# Mutating a minibinder against the Hamiltosporidium AP complex subunit sigma

The target is AP complex subunit sigma from Hamiltosporidium.

Target sequence: MILKILGFNRKKEIRITRTYFKISIDDKTIIKEILLLKEPDKIIKKEKFTILFEKFASIILCFVVDNSENLFYISNAMNTFVIVLDKYFKRVCELNLIYSFDKVHYLLDNYICNGKVIETDEITILNKMNIFQEKILNEKY

Starting binder, the first template: SEEEEEEEERLAFALDLVSALATLLQYVEEEAKETGSEESKKQVKFLRKNKKYYEKKIKELEAKQ

Predicted complex (target, then binder):
């Protein structure tokens, strides 16, 4: 299961956060440990969970998962998340994450449920994002 | 300039993403050949398509420099 998702910058500012299950360490500790590591490390193994992280420009994206998870599957889930964001926003950057936090959380709601990936097809996720946008425009205007 | 920073960030994103996709593709291609699973085959198709897409983006961004 995915326990937590974090996105942060090198100034330790959190831009994405979702907690599915409580874990024994807090966000600040996770961020500190990741920033102390040198390339090429992308995995921190703990007794009860694994921290998988990847840099995408100015944002470090982190998935905290059970030690039972297939890390290749989780890595692909992380890639899908950023690809959908990039294709929807035309550009993944801190400003888009800040100003469009509702859309980021809507993506997560349609992508991961209770720590389990419920959709693996990027086109399906993008269609749901576009329908959400159309619904807002039609209701309001 | 602000425009130069945006282009550098777009290039950095695409480079980081292509690297992540390429690394994962190596492992998933082996799994697909060994197991023949439909899930692995779909993952290979997804990874190849997006790697090619962002490689094209990199060339476009580099040409603007």
């Amino acid at each position: 299961m995915i326990l937590k998702i974090l996105g942060f910058n090198r100034k330790k500012e959190i831009r994405i956060t979702r907690t599915y299950f409580k874990i024994s360490i807090d966000d600040k500790t996770i961020i500190k440990e990741i920033l102390l590591l040198k390339e090429p490390d992308k995995i921190i193994k703990k007794e009860k969970f694994t921290i998988l992280f990847e840099k995408f420009a100015s944002i470090i994206l982190c998935f905290v998962v059970d030690n039972s998870e297939n890390l290749f599957y989780i890595s692909n889930a992380m890639n899908t998340f950023v690809i959908v964001l990039d294709k929807y926003f035309k550009r993944v950057c801190e400003l888009n994450l800040i100003y469009s936090f509702d859309k980021v959380h809507y993506l997560l709601d349609n992508y991961i449920c209770n720590g389990k990936v419920i959709e693996t097809d990027e086109i399906t996720i993008l269609n749901k994002m576009n329908i959400f946008q159309e619904k807002i425009l039609n209701e309001k205007y | 300039s602000e425009e130069e920073e945006e282009e550098e960030e777009r290039l950095a994103f695409a480079l980081d993403l292509v690297s992540a996709l390429a690394t994962l593709l190596q492992y998933v291609e082996e799994e697909a050949k060994e197991t023949g699973s439909e899930e692995s085959k779909k993952q290979v198709k997804f990874l190849r398509k997006n790697k090619k897409y962002y490689e094209k983006k990199i060339k476009e961004l580099e040409a603007k420099q």

All structures and binding effects described here are computed, not measured.

## Design 1: Glu6→Lys, Gln43→Tyr, Phe46→Leu

In the template, Glu6 forms a salt bridge with target Arg91, Gln43 grazes target Tyr73 and Asn76, and Phe46 rests against target Asn76, Thr80, Ile83 and Glu122.

The variant is predicted to associate less readily than the template, which is kept. Tyr43 settles against target Tyr73, but Lys6 has no steady partner and Leu46 hardly reaches target Glu122. The lost charge pair and ring probably outweigh the gain.

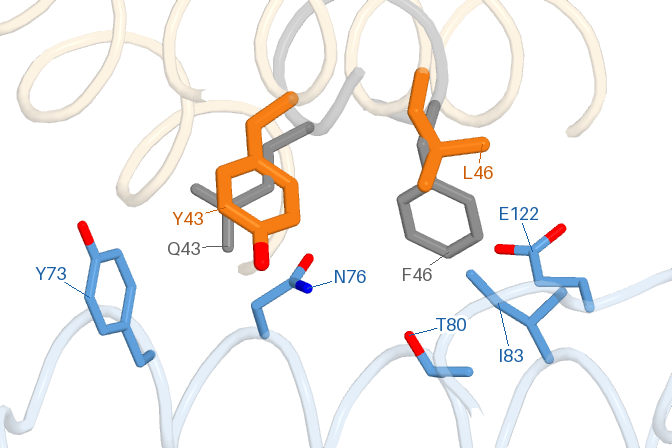
Phe46→Leu and Gln43→Tyr near target Tyr73, Ile83 and Glu122, with old side chains gray, new ones orange and target residues blue. The close-ups each come from a single predicted structure, whose polar contacts are dashed; a bond that most other predictions lack is treated as absent in the text.

## Design 2: Ala12→Ser, Leu21→Ala, Leu24→Ala

Ala12 touches target Ala57, Leu21 meets target Asn79, and Leu24 lies against target Phe72, Ser75 and Asn76.

Predicted binding with these mutations worsens sharply. Ser12 keeps its contact, but both new alanines only skim the target, suggesting that a methyl group is too short at one or both positions.

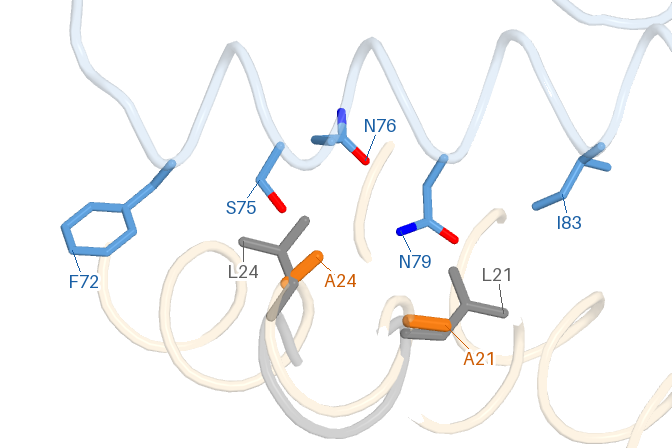
Leu24→Ala and Leu21→Ala near target Phe72, Ser75, Asn76 and Asn79.

## Design 3: Glu6→Arg, Leu21→Phe, Phe46→Ala

This design reverses the charge facing target Arg91, enlarges the side chain on target Asn79, and removes the ring beside target Thr80 and Ile83.

After these mutations, the binder is expected to bind far more loosely. No reliable placement emerges, so charge repulsion, crowding and lost packing remain only possible causes.

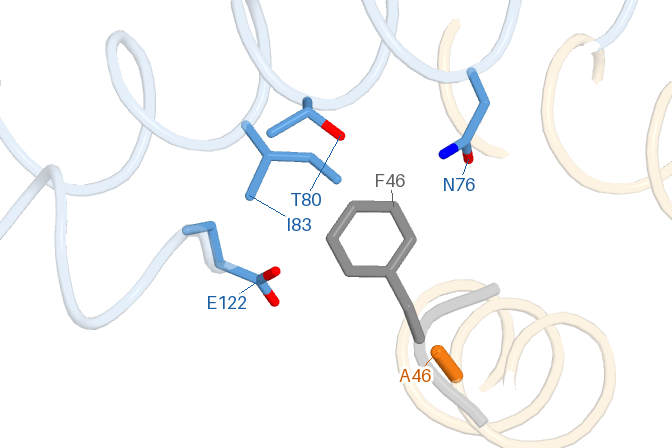
Phe46→Ala with target Asn76, Thr80, Ile83 and Glu122.

## Design 4: Leu24→Trp, Gln43→Thr, Tyr54→Ile

Leu24 sits against target Phe72, Ser75 and Asn76, while Gln43 makes only glancing contact. Tyr54 touches target Ile83 and hydrogen-bonds to target Asp86.

The variant is computed to associate much less readily. Trp24 hydrogen-bonds to target Ser75 but leaves Asn76, Thr43 stays marginal, and Ile54 merely brushes target Asp86. Losing the tyrosine's bond may contribute, as may tryptophan's bulk.

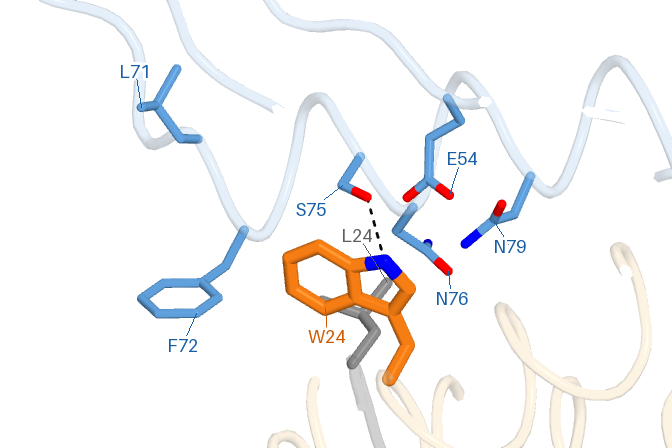
Leu24→Trp among target Phe72, Ser75, Asn76 and Asn79.

## Design 5: Arg10→Lys, Asp16→Met, Tyr54→Lys

Arg10 lies against the like-charged target Arg91. Asp16 pairs with target Lys55 and hydrogen-bonds to the backbone of target Ala57, while Tyr54 bonds to target Asp86.

Predicted binding roughly holds, and the template stays. The binder sits differently, however, with Lys10 on target Lys135 and Ile136, Met16 on target Arg18, and Lys54 paired with target Asp102. The result therefore says little about the original site.

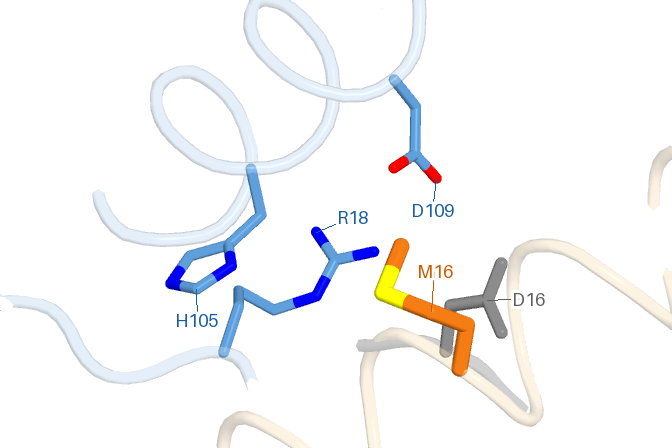
Asp16→Met near target Arg18, His105 and Asp109, with the old binder overlaid on the new pose.

## Design 6: Glu9→Arg, Ala20→Met, Leu47→Phe

Glu9 hydrogen-bonds to target Ser58 and touches target Cys93. Ala20 grazes target Glu54 and Asn79, and Leu47 grazes target Asn76.

After these mutations, the binder is expected to bind more loosely. Its pose changes, putting Met20 on target Phe101 and His105 and Phe47 on target Ile98 and Phe101, with Arg9 unengaged. The added hydrophobic bulk may favor this other surface.

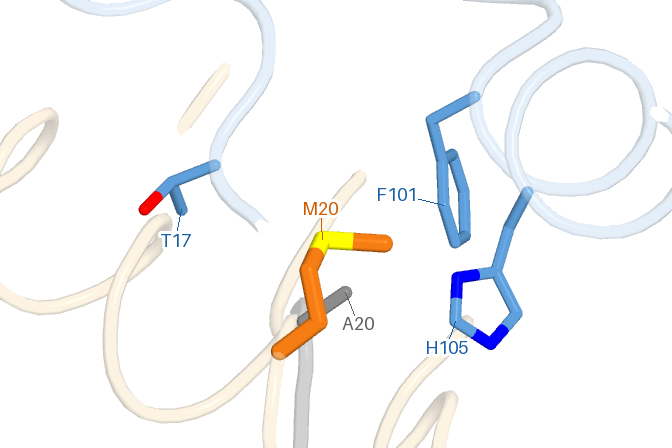
Ala20→Met near target Thr17, Phe101 and His105, with the old binder overlaid on the new pose.

## Design 7: Tyr54→Phe

This mutation in the second helix removes only the hydroxyl from a tyrosine that hydrogen-bonds to target Asp86.

The variant is predicted to associate less readily. The ring contacts target Ile83, Asp86 and Lys87, but the hydrogen bond is gone, as is Glu6's salt bridge to target Arg91. Ring packing alone apparently cannot replace a hydroxyl facing a carboxylate.

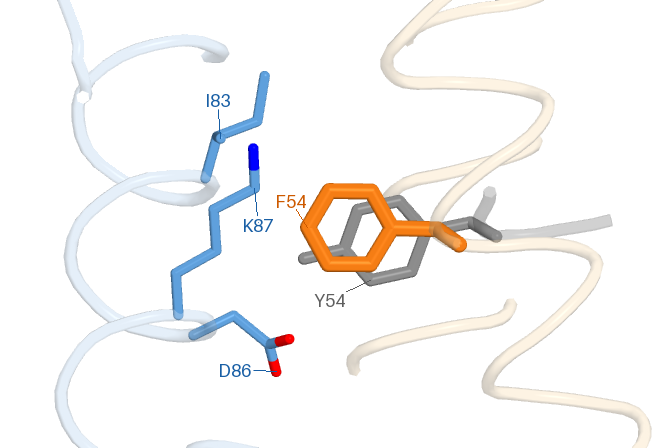
Tyr54→Phe beside target Ile83, Asp86 and Lys87.

## Design 8: Ala12→Glu

Ala12, in the first helix, rests on target Ala57.

Computed binding with Ala12→Glu holds about level, and the mutation is not adopted. Glu12 keeps that contact and adds a salt bridge to target Lys55. The cost of stripping water from both charges may cancel their attraction.

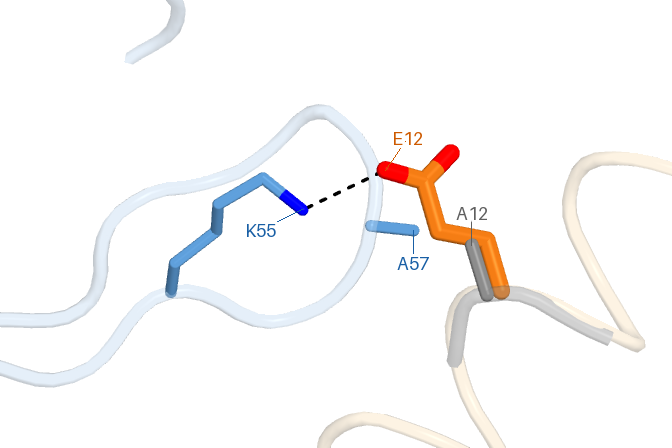
Ala12→Glu beside target Lys55 and Ala57.

## Design 9: Leu17→Phe

Leu17 nestles against the hydrophobic target residues Phe56 and Ile83.

After Leu17→Phe, the binder is expected to bind far more loosely. It has no dependable pose to inspect, but a larger, rigid ring plausibly does not fit the space leucine fills.

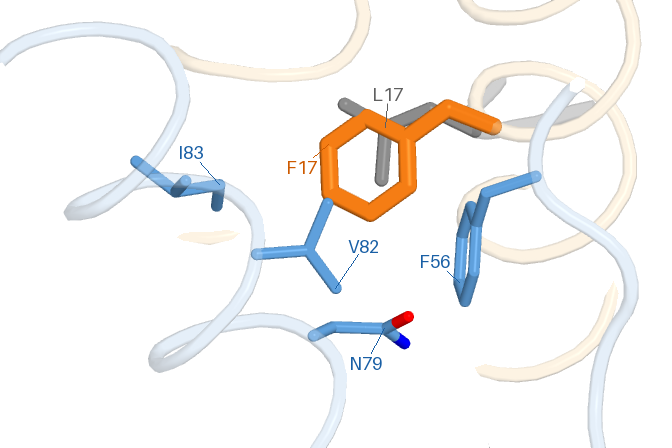
Leu17→Phe with target Phe56, Asn79, Val82 and Ile83.

## Design 10: Phe13→Tyr, Asp16→Gln, Ala20→Arg

Phe13 sits among target Phe56, Val82, Asp86 and Val92. Asp16 pairs with target Lys55, and Ala20 makes little contact.

The variant is modelled to associate less readily. The binder relocates: Tyr13 meets target His105, Tyr106, Phe132 and Ile136, Arg20 pairs with target Asp109, and Gln16 hardly engages. A hydroxyl in a largely nonpolar pocket, or the altered charges, could disfavor the original site.

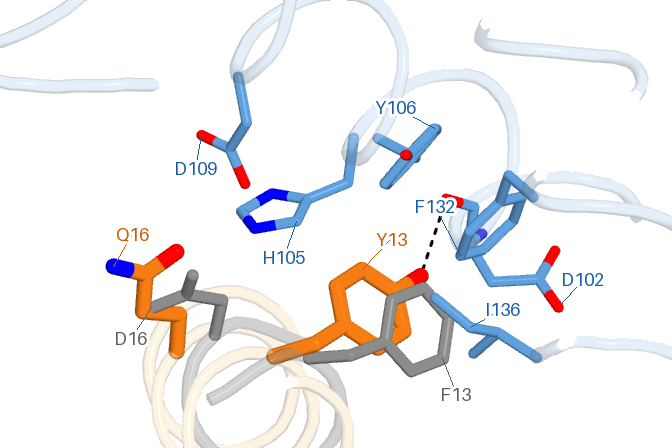
Phe13→Tyr and Asp16→Gln near target His105, Tyr106 and Asp109, with the old binder overlaid on the new pose.

## Design 11: Glu9→Arg, Asp16→Met, Tyr54→Phe

The three original residues hydrogen-bond to target Ser58, Ala57 and Asp86, respectively.

Predicted binding with these mutations worsens greatly, and the binder cannot be placed with confidence. Removing several polar anchors at once is a plausible cause.

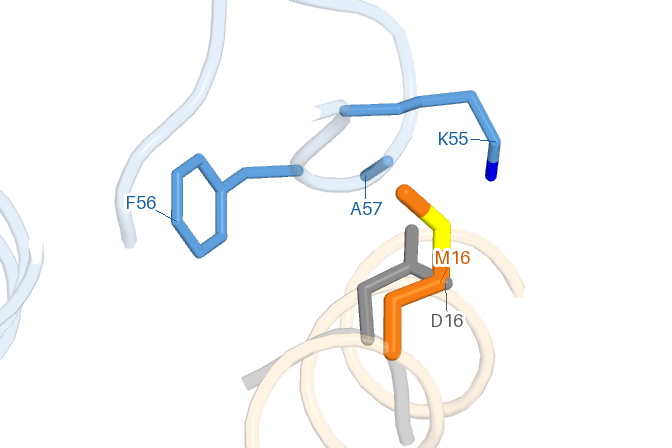
Asp16→Met near target Lys55, Phe56 and Ala57, with the variant overlaid on the template's pose.

## Design 12: Glu9→Asp, Leu24→Ala, Tyr54→His

Glu9 bonds to target Ser58, Leu24 covers target Phe72, Ser75 and Asn76, and Tyr54 spans target Ile83 and Asp86.

After all three shrink, the binder is expected to bind much more loosely. Asp9 and His54 preserve the hydrogen bonds, but His54 leaves target Ile83, Asp9 approaches the like-charged target Glu94, and Ala24 scarcely reaches the surface. Hydrogen bonds seem insufficient without the surrounding packing.

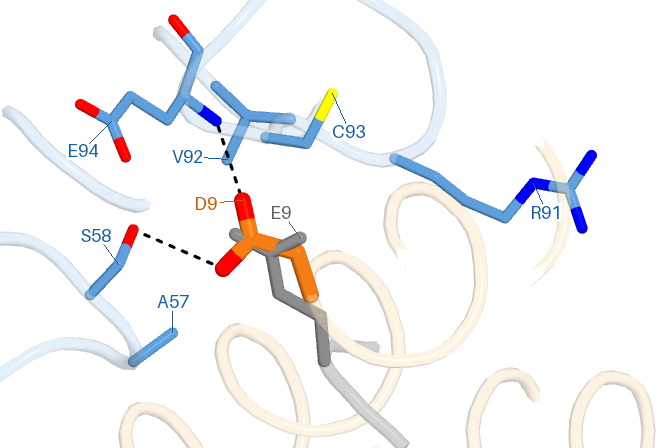
Glu9→Asp near target Ser58, Cys93 and Glu94.

## Design 13: Phe13→Met, Val28→Ser, Tyr54→Phe

Phe13 contacts target Phe56, Val82, Asp86 and Val92, Val28 has no steady partner, and Tyr54 bonds to target Asp86.

The variant is predicted to associate far less readily. Met13 gains target Ala57 but loses Val82 and Asp86, Ser28 grazes target Phe72, and Phe54 lacks the hydrogen bond. The drop exceeds that for Tyr54→Phe alone, suggesting that at least one other mutation adds to it.

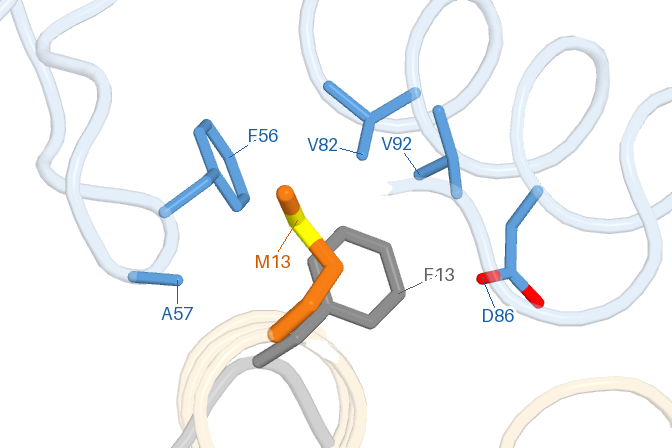
Phe13→Met among target Phe56, Ala57, Val82, Asp86 and Val92.

## Design 14: Glu9→Tyr, Ala12→Glu, Gln43→Asn

Glu9 contacts target Ser58 and Cys93, Ala12 touches target Ala57, and Gln43 brushes target Tyr73 and Asn76.

Predicted binding improves, and this design becomes the template. Tyr9 keeps the hydrogen bond to target Ser58 while lying against target Ala57, Ser58 and Cys93. Glu12 pairs with target Lys55, Asn43 remains peripheral, and Arg10 gains a bond to the backbone of target Val92. Since Ala12→Glu alone changes little, tyrosine's broader packing is an appealing explanation, but no design isolates it.

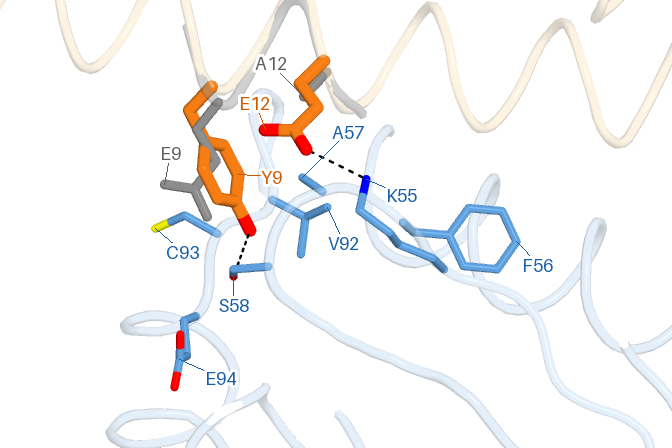
Glu9→Tyr and Ala12→Glu near target Lys55, Ala57, Ser58 and Cys93.

## Design 15: Asp16→Val, Tyr27→Ser, Lys49→Tyr

In the new template, Asp16 pairs with target Lys55, Tyr27 leans on target Phe72, and Lys49 pairs with target Glu122.

After these mutations, the binder is expected to bind far more loosely. Its position is uncertain, though giving up charge pairs and aromatic packing together could account for the decline.

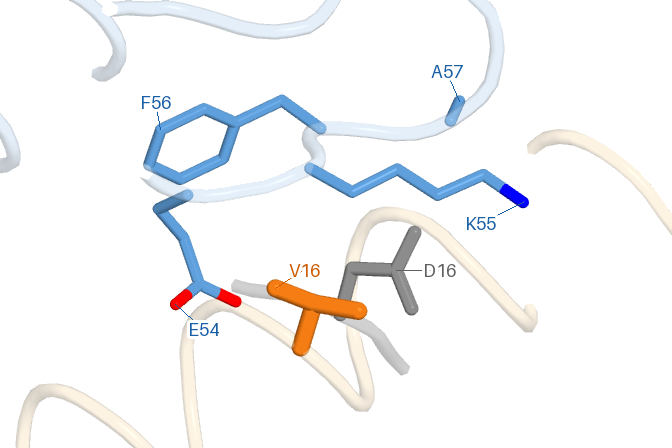
Asp16→Val with target Glu54, Lys55, Phe56 and Ala57.

## Design 16: Phe13→Met

Here Phe13 touches target Phe56, Ala57, Val82, Asp86 and Val92.

The variant is computed to associate much less readily. Met13 keeps the last three partners but loses target Phe56 and Ala57. A slender, flexible chain apparently cannot span this pocket as the flat ring does.

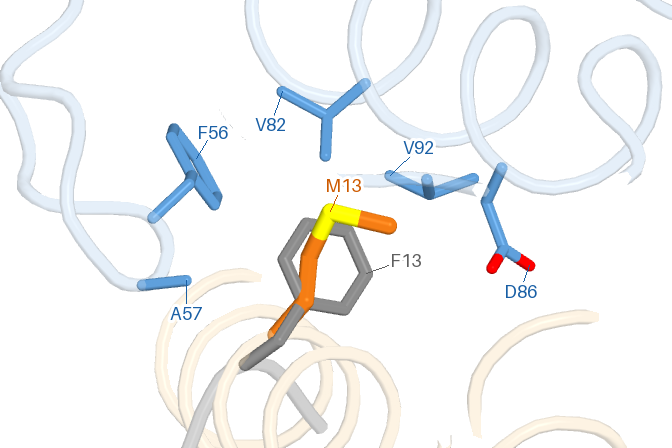
Phe13→Met beside target Phe56, Ala57, Val82, Asp86 and Val92.

## Design 17: Leu21→Glu, Phe46→Tyr, Lys49→Ile

Leu21 lies on target Asn79 and Ile83, Phe46 meets target Thr80, Ile83 and Glu122, and Lys49 pairs with that same glutamate.

Predicted binding with these mutations worsens sharply. No trustworthy pose emerges, so contacts cannot show which mutation is responsible.

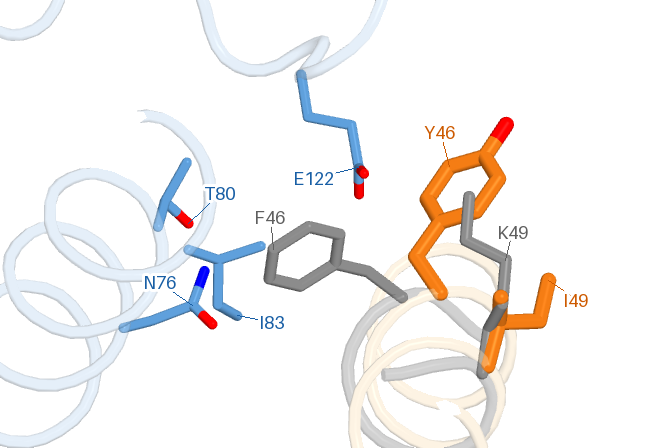
Phe46→Tyr and Lys49→Ile near target Thr80, Ile83 and Glu122, with the variant overlaid on the template's pose.

## Design 18: Leu21→Glu

Now only the leucine against target Asn79 and Ile83 changes.

After Leu21→Glu, the binder is expected to bind far more loosely, again without a reliable pose. This mutation alone could explain the previous result, probably because burying a carboxylate against isoleucine is costly.

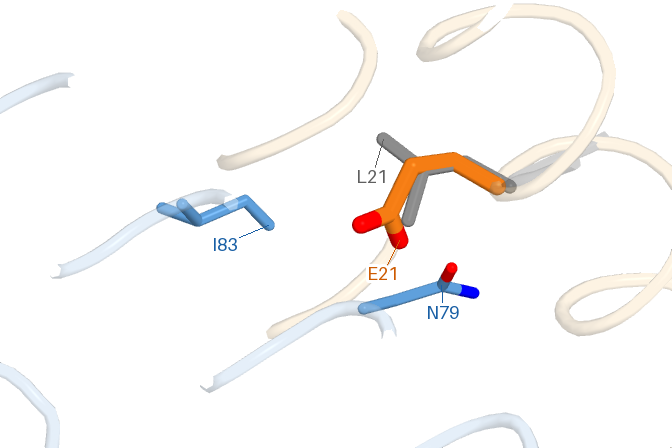
Leu21→Glu near target Asn79 and Ile83, with the variant overlaid on the template's pose.

## Design 19: Ala20→Asn

Ala20 only just reaches target Glu54, Phe56 and Asn79.

The variant is predicted to associate more readily and becomes the template. Asn20 hydrogen-bonds to target Lys42, Glu54 and Asn79. Its compact amide both donates and accepts hydrogen bonds, which likely suits this mixed polar patch. Nearby, Leu17 trades target Phe56 for Asn79, and Tyr27 gains a bond to target Asn70.

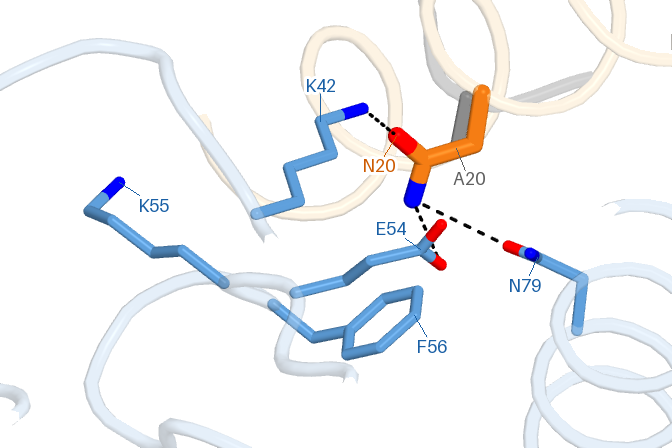
Ala20→Asn among target Lys42, Glu54 and Asn79.

## The resulting binder

Design 19 is the best overall, carrying Glu9→Tyr, Ala12→Glu, Ala20→Asn and Gln43→Asn. It is predicted to bind far better than the starting binder, with a confidently modelled interface.

Final sequence: SEEEEEEEYRLEFALDLVSNLATLLQYVEEEAKETGSEESKKNVKFLRKNKKYYEKKIKELEAKQ

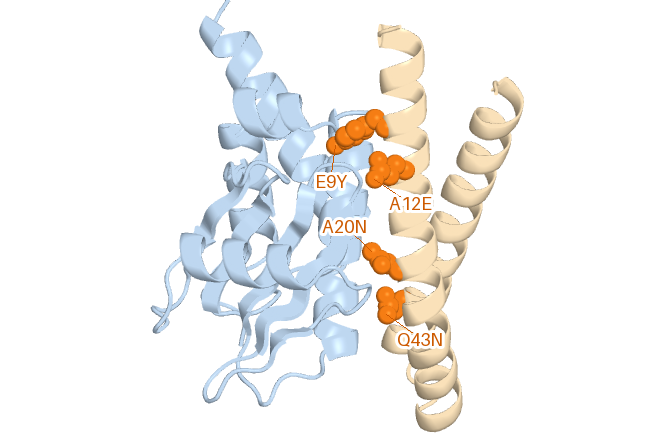
The whole final complex, with the target pale blue, the binder pale orange and the mutated side chains as orange spheres.

## What this target wants from a binder

The predictions favor a closely fitted hydrophobic stripe on the binder's first helix: Phe13 among target Phe56, Val82 and Val92, Leu17 and Leu21 on target Ile83, and Leu24 by target Phe72. From the second helix, Phe46 covers target Thr80 and Ile83. Support for Leu24 and Phe46 comes only from combined mutations.

Around this core, they favor matched polar groups, most clearly Asn20 facing target Lys42, Glu54 and Asn79, and Tyr54 facing target Asp86. The best design also places Tyr9 at target Ser58 and the acidic Glu12 and Asp16 at target Lys55, though none has a predicted benefit established on its own.

In the binder, the predictions argue against methionine at 13, phenylalanine at 17, glutamate at 21 and removal of the hydroxyl at 54. More tentatively, they discourage smaller side chains at 24 and 46, and long ones at 20, which appear only in designs that shift pose and are predicted to bind more weakly.